Side-chain swaps in a minibinder for a TIGR03086 family protein

The starting design is a 63-residue minibinder of three helices, set against a TIGR03086 family protein from Actinomycetota. The target sequence may be a single domain of that protein.

Target: MDVATLHRGTVDHWQRALAAVGPDDWGRSTPCAGWNVHDLVNHVVGEELWTVPLLEGATIEDVGDSFEGDLLGDPVTAARRASDAALAAVAAVDRYAPLGGMVHLSYGRENVEEYVLQLSADHLVHGWDLAVAVGADTHLAPELVLGVSTWFKEREHMYREAGVVAPRVEVTGDAQTMLLAAFGRDARWAAAV

Starting design: MTYEEFQEAKRIGRKKMKEAREAGFTQEELIAKLKEIIAYFEDKYPDFDKNTASKLSSELLGN

Co-folded model of the target and the binder:
């Protein structure tokens, strides 16, 4: 599966989880400790809004504080707009890769392809976080699980050494359970009563 | 750590990473600076666990 197709699939999966959020769900706890549903959605919206200028060649300094704070007015509208903008930006990568397919991340220059893979993993895992938080369908499409897990198998040691991935949960199970465990999620997570 | 506390930690960390980039730090030095920032917040907040540390690290390495 090419990177743009994987990214689209994971964003679509995130959007399906978002569509399941009811008006009373925004205050529910999520697997991201200390974050309720509103906070989780705000976090993902921020990542999606950042995607556009970074893929257009902006530096962190060029964007500054543009996407700080509460980004949600009407949360569903804001999240849909952010996802649509991120999808369009990734789909247009060949037009917006002025550094020969590099982006400016906070740790320096990175391959656009690697950045889009990071975004895809984030969308897939946070899509699960959102779905389980609101009691929606937590099934992840097997082709998306395979795409992310195949990439992360080659990167896991480096990202763990950098400290950017939650500690692995020691569980066994199907491909989805193993992927979630690799990103520090226990597939049996439930909100405290 | 609350979401609000996390956002403040992110703001502080982003400023420190910006200063390091302006000082010409290499990628390896920037990752080392990140670990220094995380250690600071581990000391400051009693409920700053490894999952929170990885979330903040991921944020600060992204943007």

Nothing here is measured in a lab: the structures are predicted, and each effect is called from how a model rates the interface.

Binder helix 1 rests Tyr3 and Phe6 against the target's Trp35, and points Arg14 and Arg21 at the target's acidic Asp65, Glu68 and Glu61. Helix 2 leans on the target's Tyr107 and Ala162. Helix 3 runs along the target's loop from Gly163 to Pro167 and hydrogen-bonds through its backbone to the target's Ser106. Each mutant carries one or more binder swaps and is compared with the template, the best design up to that point.

Mutant 1. R14W makes predicted binding far weaker. In binder helix 1, Arg14 forms salt bridges with the target's Asp65 and Glu68 and a hydrogen bond to its Gly64 backbone. Tryptophan keeps only packing, against the target's Ile60 and Gly64. A neutral ring is probably a poor substitute for positive charge beside this acidic loop.

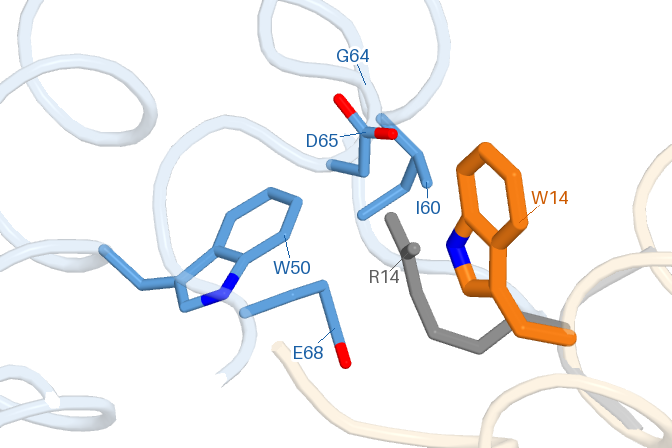
R14W, with the old side chain gray, the new one orange, and target residues including Gly64, Asp65 and Glu68 blue. Only one of the repeated predictions is pictured each time, with dashes for its possible hydrogen bonds; a bond that most other predictions lack is treated as absent in the text.

Mutant 2. R21N is predicted to be strongly deleterious. Arg21, farther along binder helix 1, lies against the target's Ile60, pairs with its Glu61 and hydrogen-bonds to its Ser106 backbone. Asparagine only grazes that serine, apparently lacking the necessary reach and charge. The binder's Glu22 also ends up near the target's Glu61, where the two would repel.

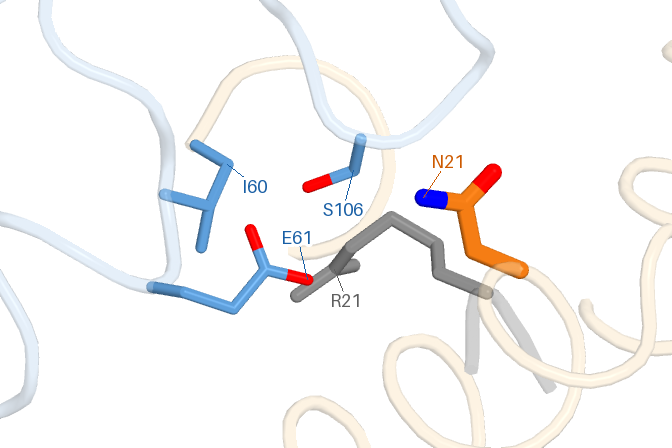
R21N beside the target's Ile60, Glu61 and Ser106.

Mutant 3. L30E ranks far worse. Leu30, in binder helix 2, sits against the ring of the target's Tyr107. With glutamate the model cannot place the binder reliably, so there are no new contacts to interpret. The likely problem is the cost of stripping water from a charge at a hydrophobic contact.

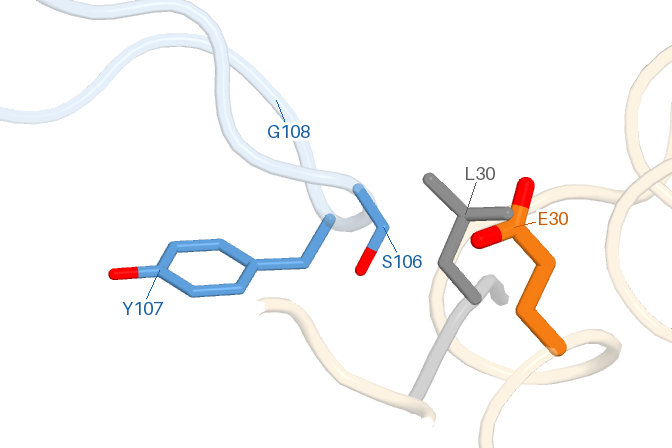
L30E with the target's Ser106, Tyr107 and Gly108.

Mutant 4. Y3Q is predicted to weaken binding. Near the start of binder helix 1, Tyr3 covers the target's Trp35 and Asp39 and hydrogen-bonds to its Asn42. Glutamine retains only the Asp39 contact, and both binder Arg14 and Arg21 lose some polar contact. Tyrosine's combination of a broad ring and a hydroxyl seems to suit this partly aromatic, partly polar patch.

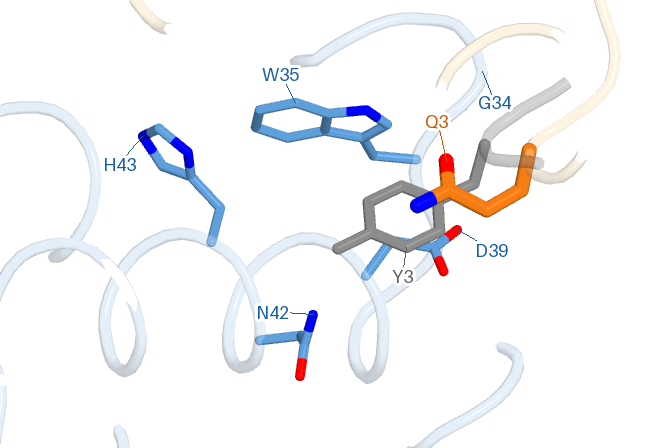
Y3Q near the target's Trp35, Asp39 and Asn42.

Mutant 5. With L34F, the design ranks worse. Leu34 of binder helix 2 just brushes the target's Ala162, while phenylalanine reaches its Val164. Meanwhile the binder's Arg14 loses its salt bridge to the target's Asp65. The larger ring may disturb how the helices sit, though the contacts do not establish this.

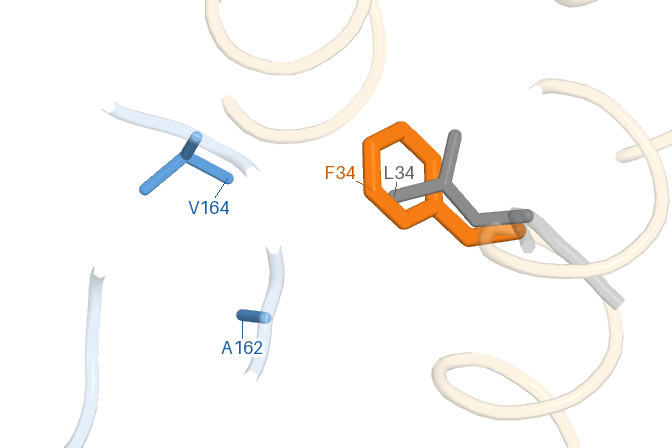
L34F next to the target's Ala162 and Val164.

Mutant 6. R21Q+L34G is predicted to impair binding. The binder's Gln21 hydrogen-bonds to the backbone of the target's Leu105 and Ser106, but gives up arginine's salt bridge to Glu61, which the binder's Glu22 again approaches. The binder's Gly34 makes no lasting contact, and glycine tends to destabilize helices. Either swap could be responsible, although losing the arginine's charge fits the R21N result.

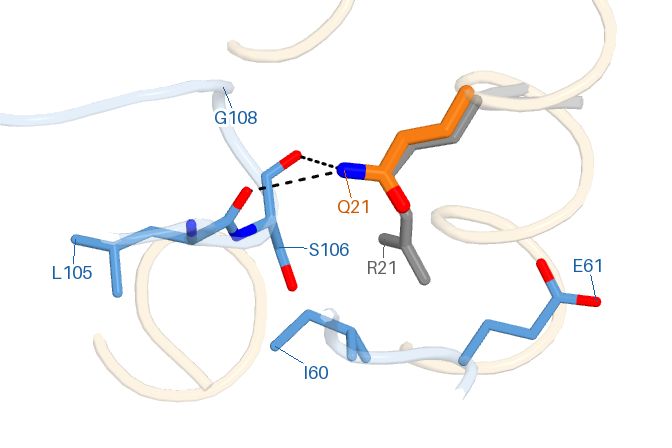
R21Q among the target's Ile60, Glu61, Leu105 and Ser106.

Mutant 7. For R14E, predicted binding is much weaker. The swap puts a negative charge where the binder's arginine pairs with the target's Asp65 and Glu68, and the model finds no dependable arrangement of the complex. Repulsion is a plausible cause. Together with R14W, this suggests the site prefers a positive side chain.

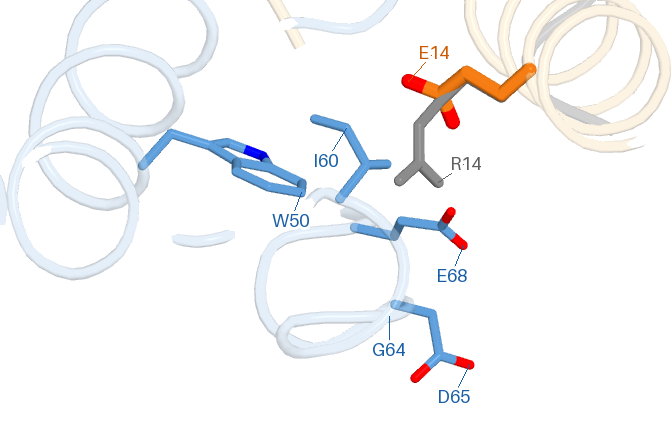
R14E by the target's Gly64, Asp65 and Glu68.

Mutant 8. E59V is predicted to strengthen binding. Glu59, in binder helix 3, hydrogen-bonds to the target's His43 but sits close to its negatively charged Glu47. With valine the binder settles differently: its Val59 backbone bonds to the target's Ser106, and its Tyr3 gains contact with the target's Asn42 and His43. Relief of repulsion probably outweighs the losses, which include the salt bridge from binder Arg14 to target Asp65. This mutant becomes the template.

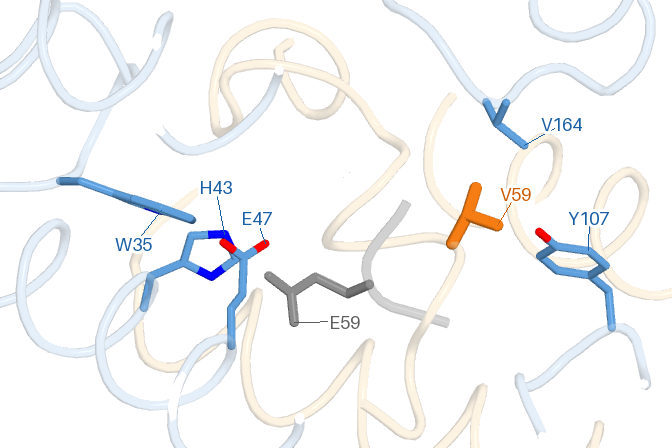
E59V with the target's Trp35, His43, Glu47, Tyr107 and Val164.

Mutant 9. T52L is predicted to be neutral. Thr52 of binder helix 3 touches the target's Trp35, and its backbone bonds to the target's Arg185. Leucine only skims Trp35, and the binder's neighboring Ala53 lets go of the target's His126. These contacts appear dispensable. The template keeps threonine.

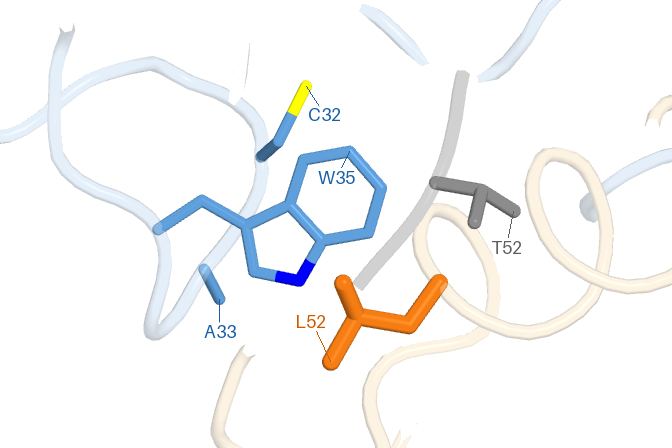
T52L near the target's Cys32, Ala33 and Trp35, with the old binder laid onto the new pose.

Mutant 10. N63E leaves predicted binding about the same. The binder's last residue, Asn63, lies against the target's Trp50, whereas glutamate finds no consistent partner. A chain end can often turn toward water, which may explain why the charge is tolerated. The swap is not kept.

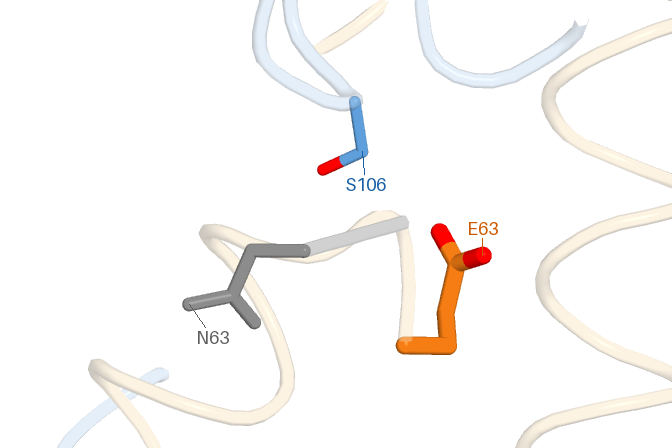
N63E and the target's Ser106, with the old binder superimposed on the new pose.

Mutant 11. N63H is predicted to improve binding. Where asparagine simply contacts the target's Trp50, histidine hydrogen-bonds to the target's Glu47 and Trp50 and nestles against both and Ile60. A ring that can donate and accept hydrogen bonds plausibly suits this mixed surface. The binder also repositions, forming salt bridges from its Lys10 to the target's Glu68 and from its Arg14 to the target's Asp65, so the gain may not be wholly local. His63 joins Val59 in the template.

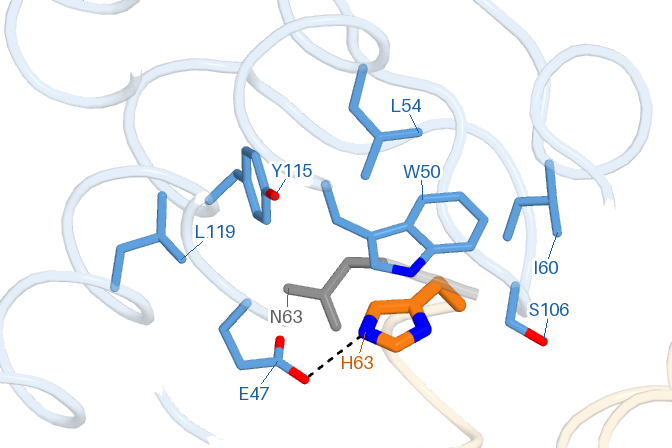
N63H amid target residues including Glu47, Trp50 and Ile60.

Mutant 12. Q7H ranks worse. Gln7, in binder helix 1, lightly touches the target's Asn42 and Gly69, and histidine holds on to neither. The binder's Tyr3 loses the target's Gly34 and Trp35, and its Arg21 loses a hydrogen bond to the target's Ser106. Helix 2 gains contacts, but the cost seems to come from a less well seated helix 1.

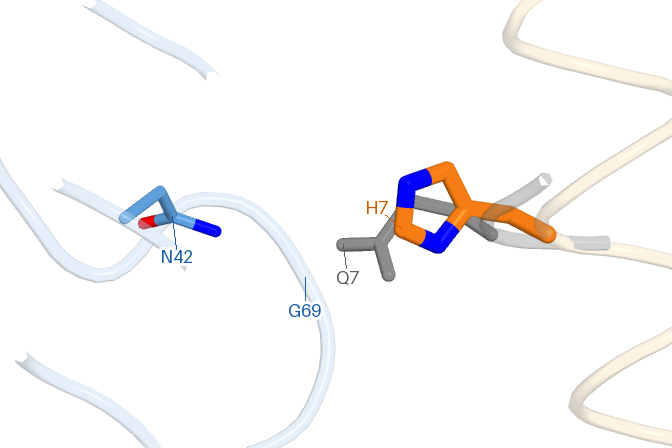
Q7H beside the target's Asn42 and Gly69.

Mutant 13. T2N+K10Y is predicted to be beneficial. At the binder's N-terminus, Asn2 grazes the target's Gly34 just as threonine does. In helix 1, Tyr10 trades lysine's salt bridge with the target's Glu68 for slight contact with that residue and the target's Trp50. The binder's Tyr3 now meets the target's Asn42, and its Arg14 lies against Trp50. These changes do not clearly explain the gain, and neither swap can be credited alone. Both enter the template.

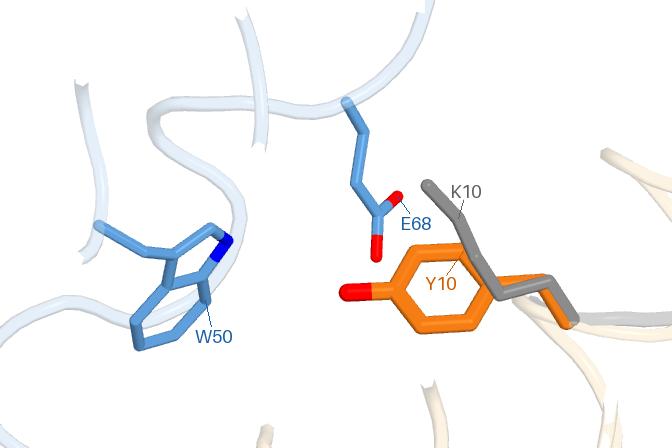
K10Y with the target's Trp50 and Glu68.

Mutant 14. F6Y+H63N ranks about level with the template. The binder's Tyr6 covers the target's Trp35 as phenylalanine does. Its Asn63 still hydrogen-bonds to the target's Glu47 and touches Trp50, though it lacks histidine's hydrogen bond to that ring. Histidine may matter less in this template, or Tyr6 may offset its loss. Neither swap is carried forward.

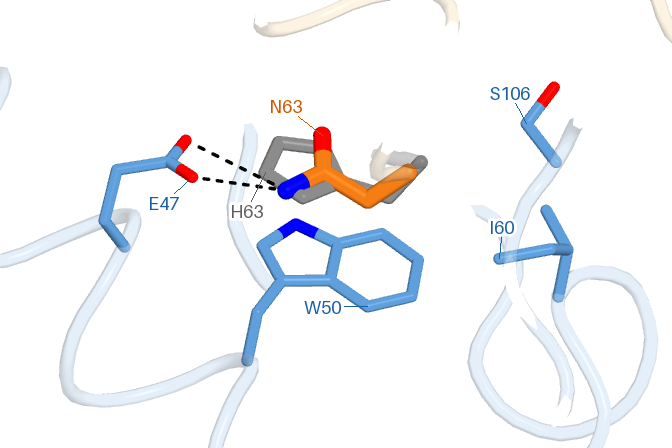
H63N near the target's Glu47, Trp50, Ile60 and Ser106.

Mutant 15. S57R is predicted to weaken binding sharply. Ser57 of binder helix 3 hydrogen-bonds to the target's Gly163 backbone and touches its Val164. Arginine preserves both, yet backbone hydrogen bonds disappear elsewhere, from binder Tyr3 to target Gly34 and from binder Gly62 to target Ser106. The long side chain may wedge the binder away from a close fit.

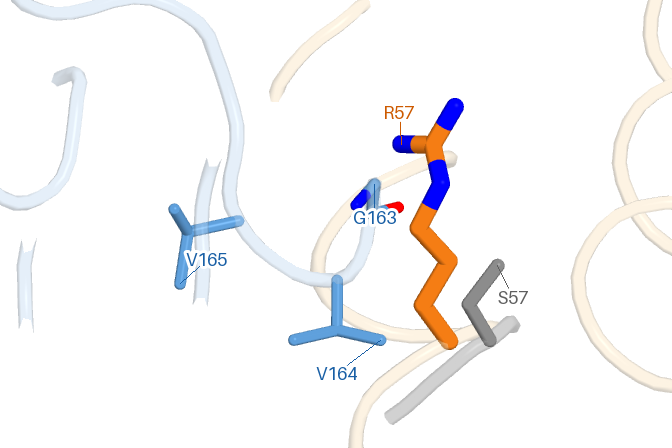
S57R against the target's Gly163, Val164 and Val165.

Mutant 16. With K55Q, predicted binding hardly changes. In this template, Lys55 of binder helix 3 lies along the target's Trp35, forms a salt bridge with its Asp122 and hydrogen-bonds to its His126. Glutamine keeps only the Trp35 contact. The polar bonds perhaps just repay the cost of removing water from lysine. The template retains Lys55.

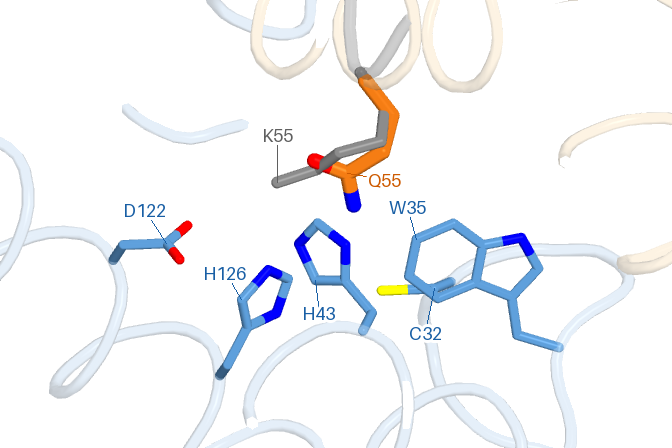
K55Q with target residues including Trp35, Asp122 and His126.

Mutant 17. K50E+S54A is predicted to be neutral. Both positions lie in binder helix 3. Glu50 touches the target's Pro167 as lysine does, despite the reversed charge. Ala54 loses serine's hydrogen bond to the target's Ala166 backbone but stays against Val165 and Ala166. Unless the swaps cancel out, neither that charge nor that hydroxyl seems critical. The template is unchanged.

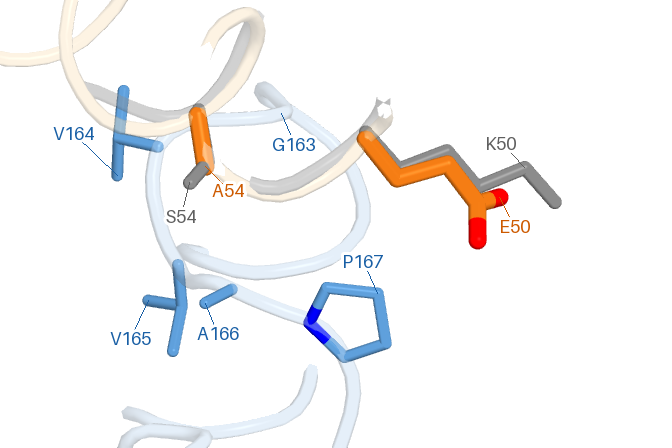
K50E+S54A along the target's loop from Gly163 to Pro167.

Mutant 18. F48T is predicted to impair binding. Position 48 lies in the binder loop before helix 3, and neither residue there keeps contact with the target. The binder gains some packing elsewhere, but its Tyr3 loses the backbone bond to the target's Gly34. The effect is presumably indirect, with phenylalanine perhaps supporting the binder's own fold.

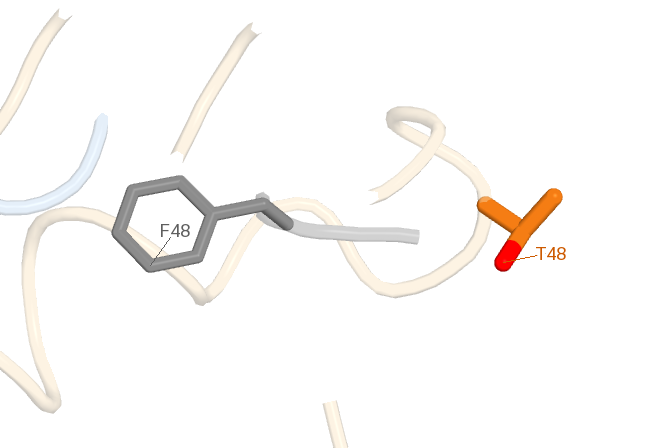
F48T, with the old binder laid onto the new pose and no target residue close enough to be drawn.

The best design overall is mutant 13, which carries T2N+K10Y+E59V+N63H. It ranks far better than the start, and its interface is predicted with confidence.

Final design: MNYEEFQEAYRIGRKKMKEAREAGFTQEELIAKLKEIIAYFEDKYPDFDKNTASKLSSVLLGH

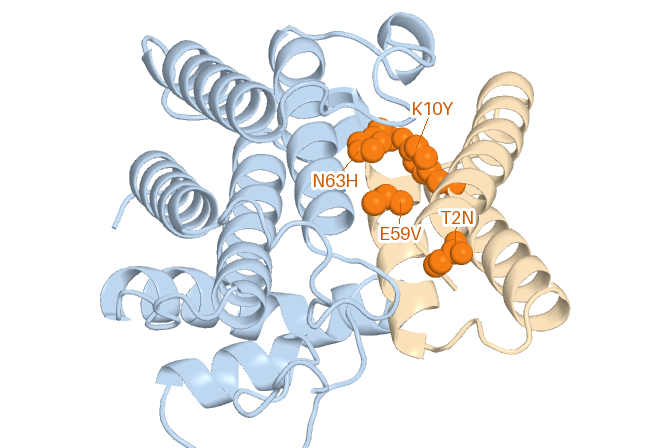
The whole final complex, with the target pale blue, the binder pale orange and the side chains that differ from the start as orange spheres.

Against this target, the predictions favor long, positive side chains at binder positions 14 and 21, where arginines meet the target's Glu68 and Glu61. They favor tyrosine at binder position 3, over the target's Trp35, Asp39 and Asn42, and a hydrophobic residue such as leucine at 30, against the target's Tyr107. Binder position 57 appears to need a small residue like serine beside the target's Gly163 and Val164, leaving the end of helix 3 to bond through its backbone to the target's Ser106.

Near the target's Glu47, the predictions prefer uncharged valine to glutamate at binder position 59. Histidine at 63 suits the target's Glu47 and Trp50, though asparagine does about as well in a later mutant that also carries Tyr6. The binder's Asn2 and Tyr10 are supported only as a pair, and positions 50, 52, 54 and 55 tolerate the swaps tried.

The predictions argue against acidic residues at binder positions 14, 30 and 59, against shortening and neutralizing Arg21, and against added bulk at 34 or 57. They also favor keeping the binder's Gln7 and Phe48, even though Phe48 has no lasting contact with the target.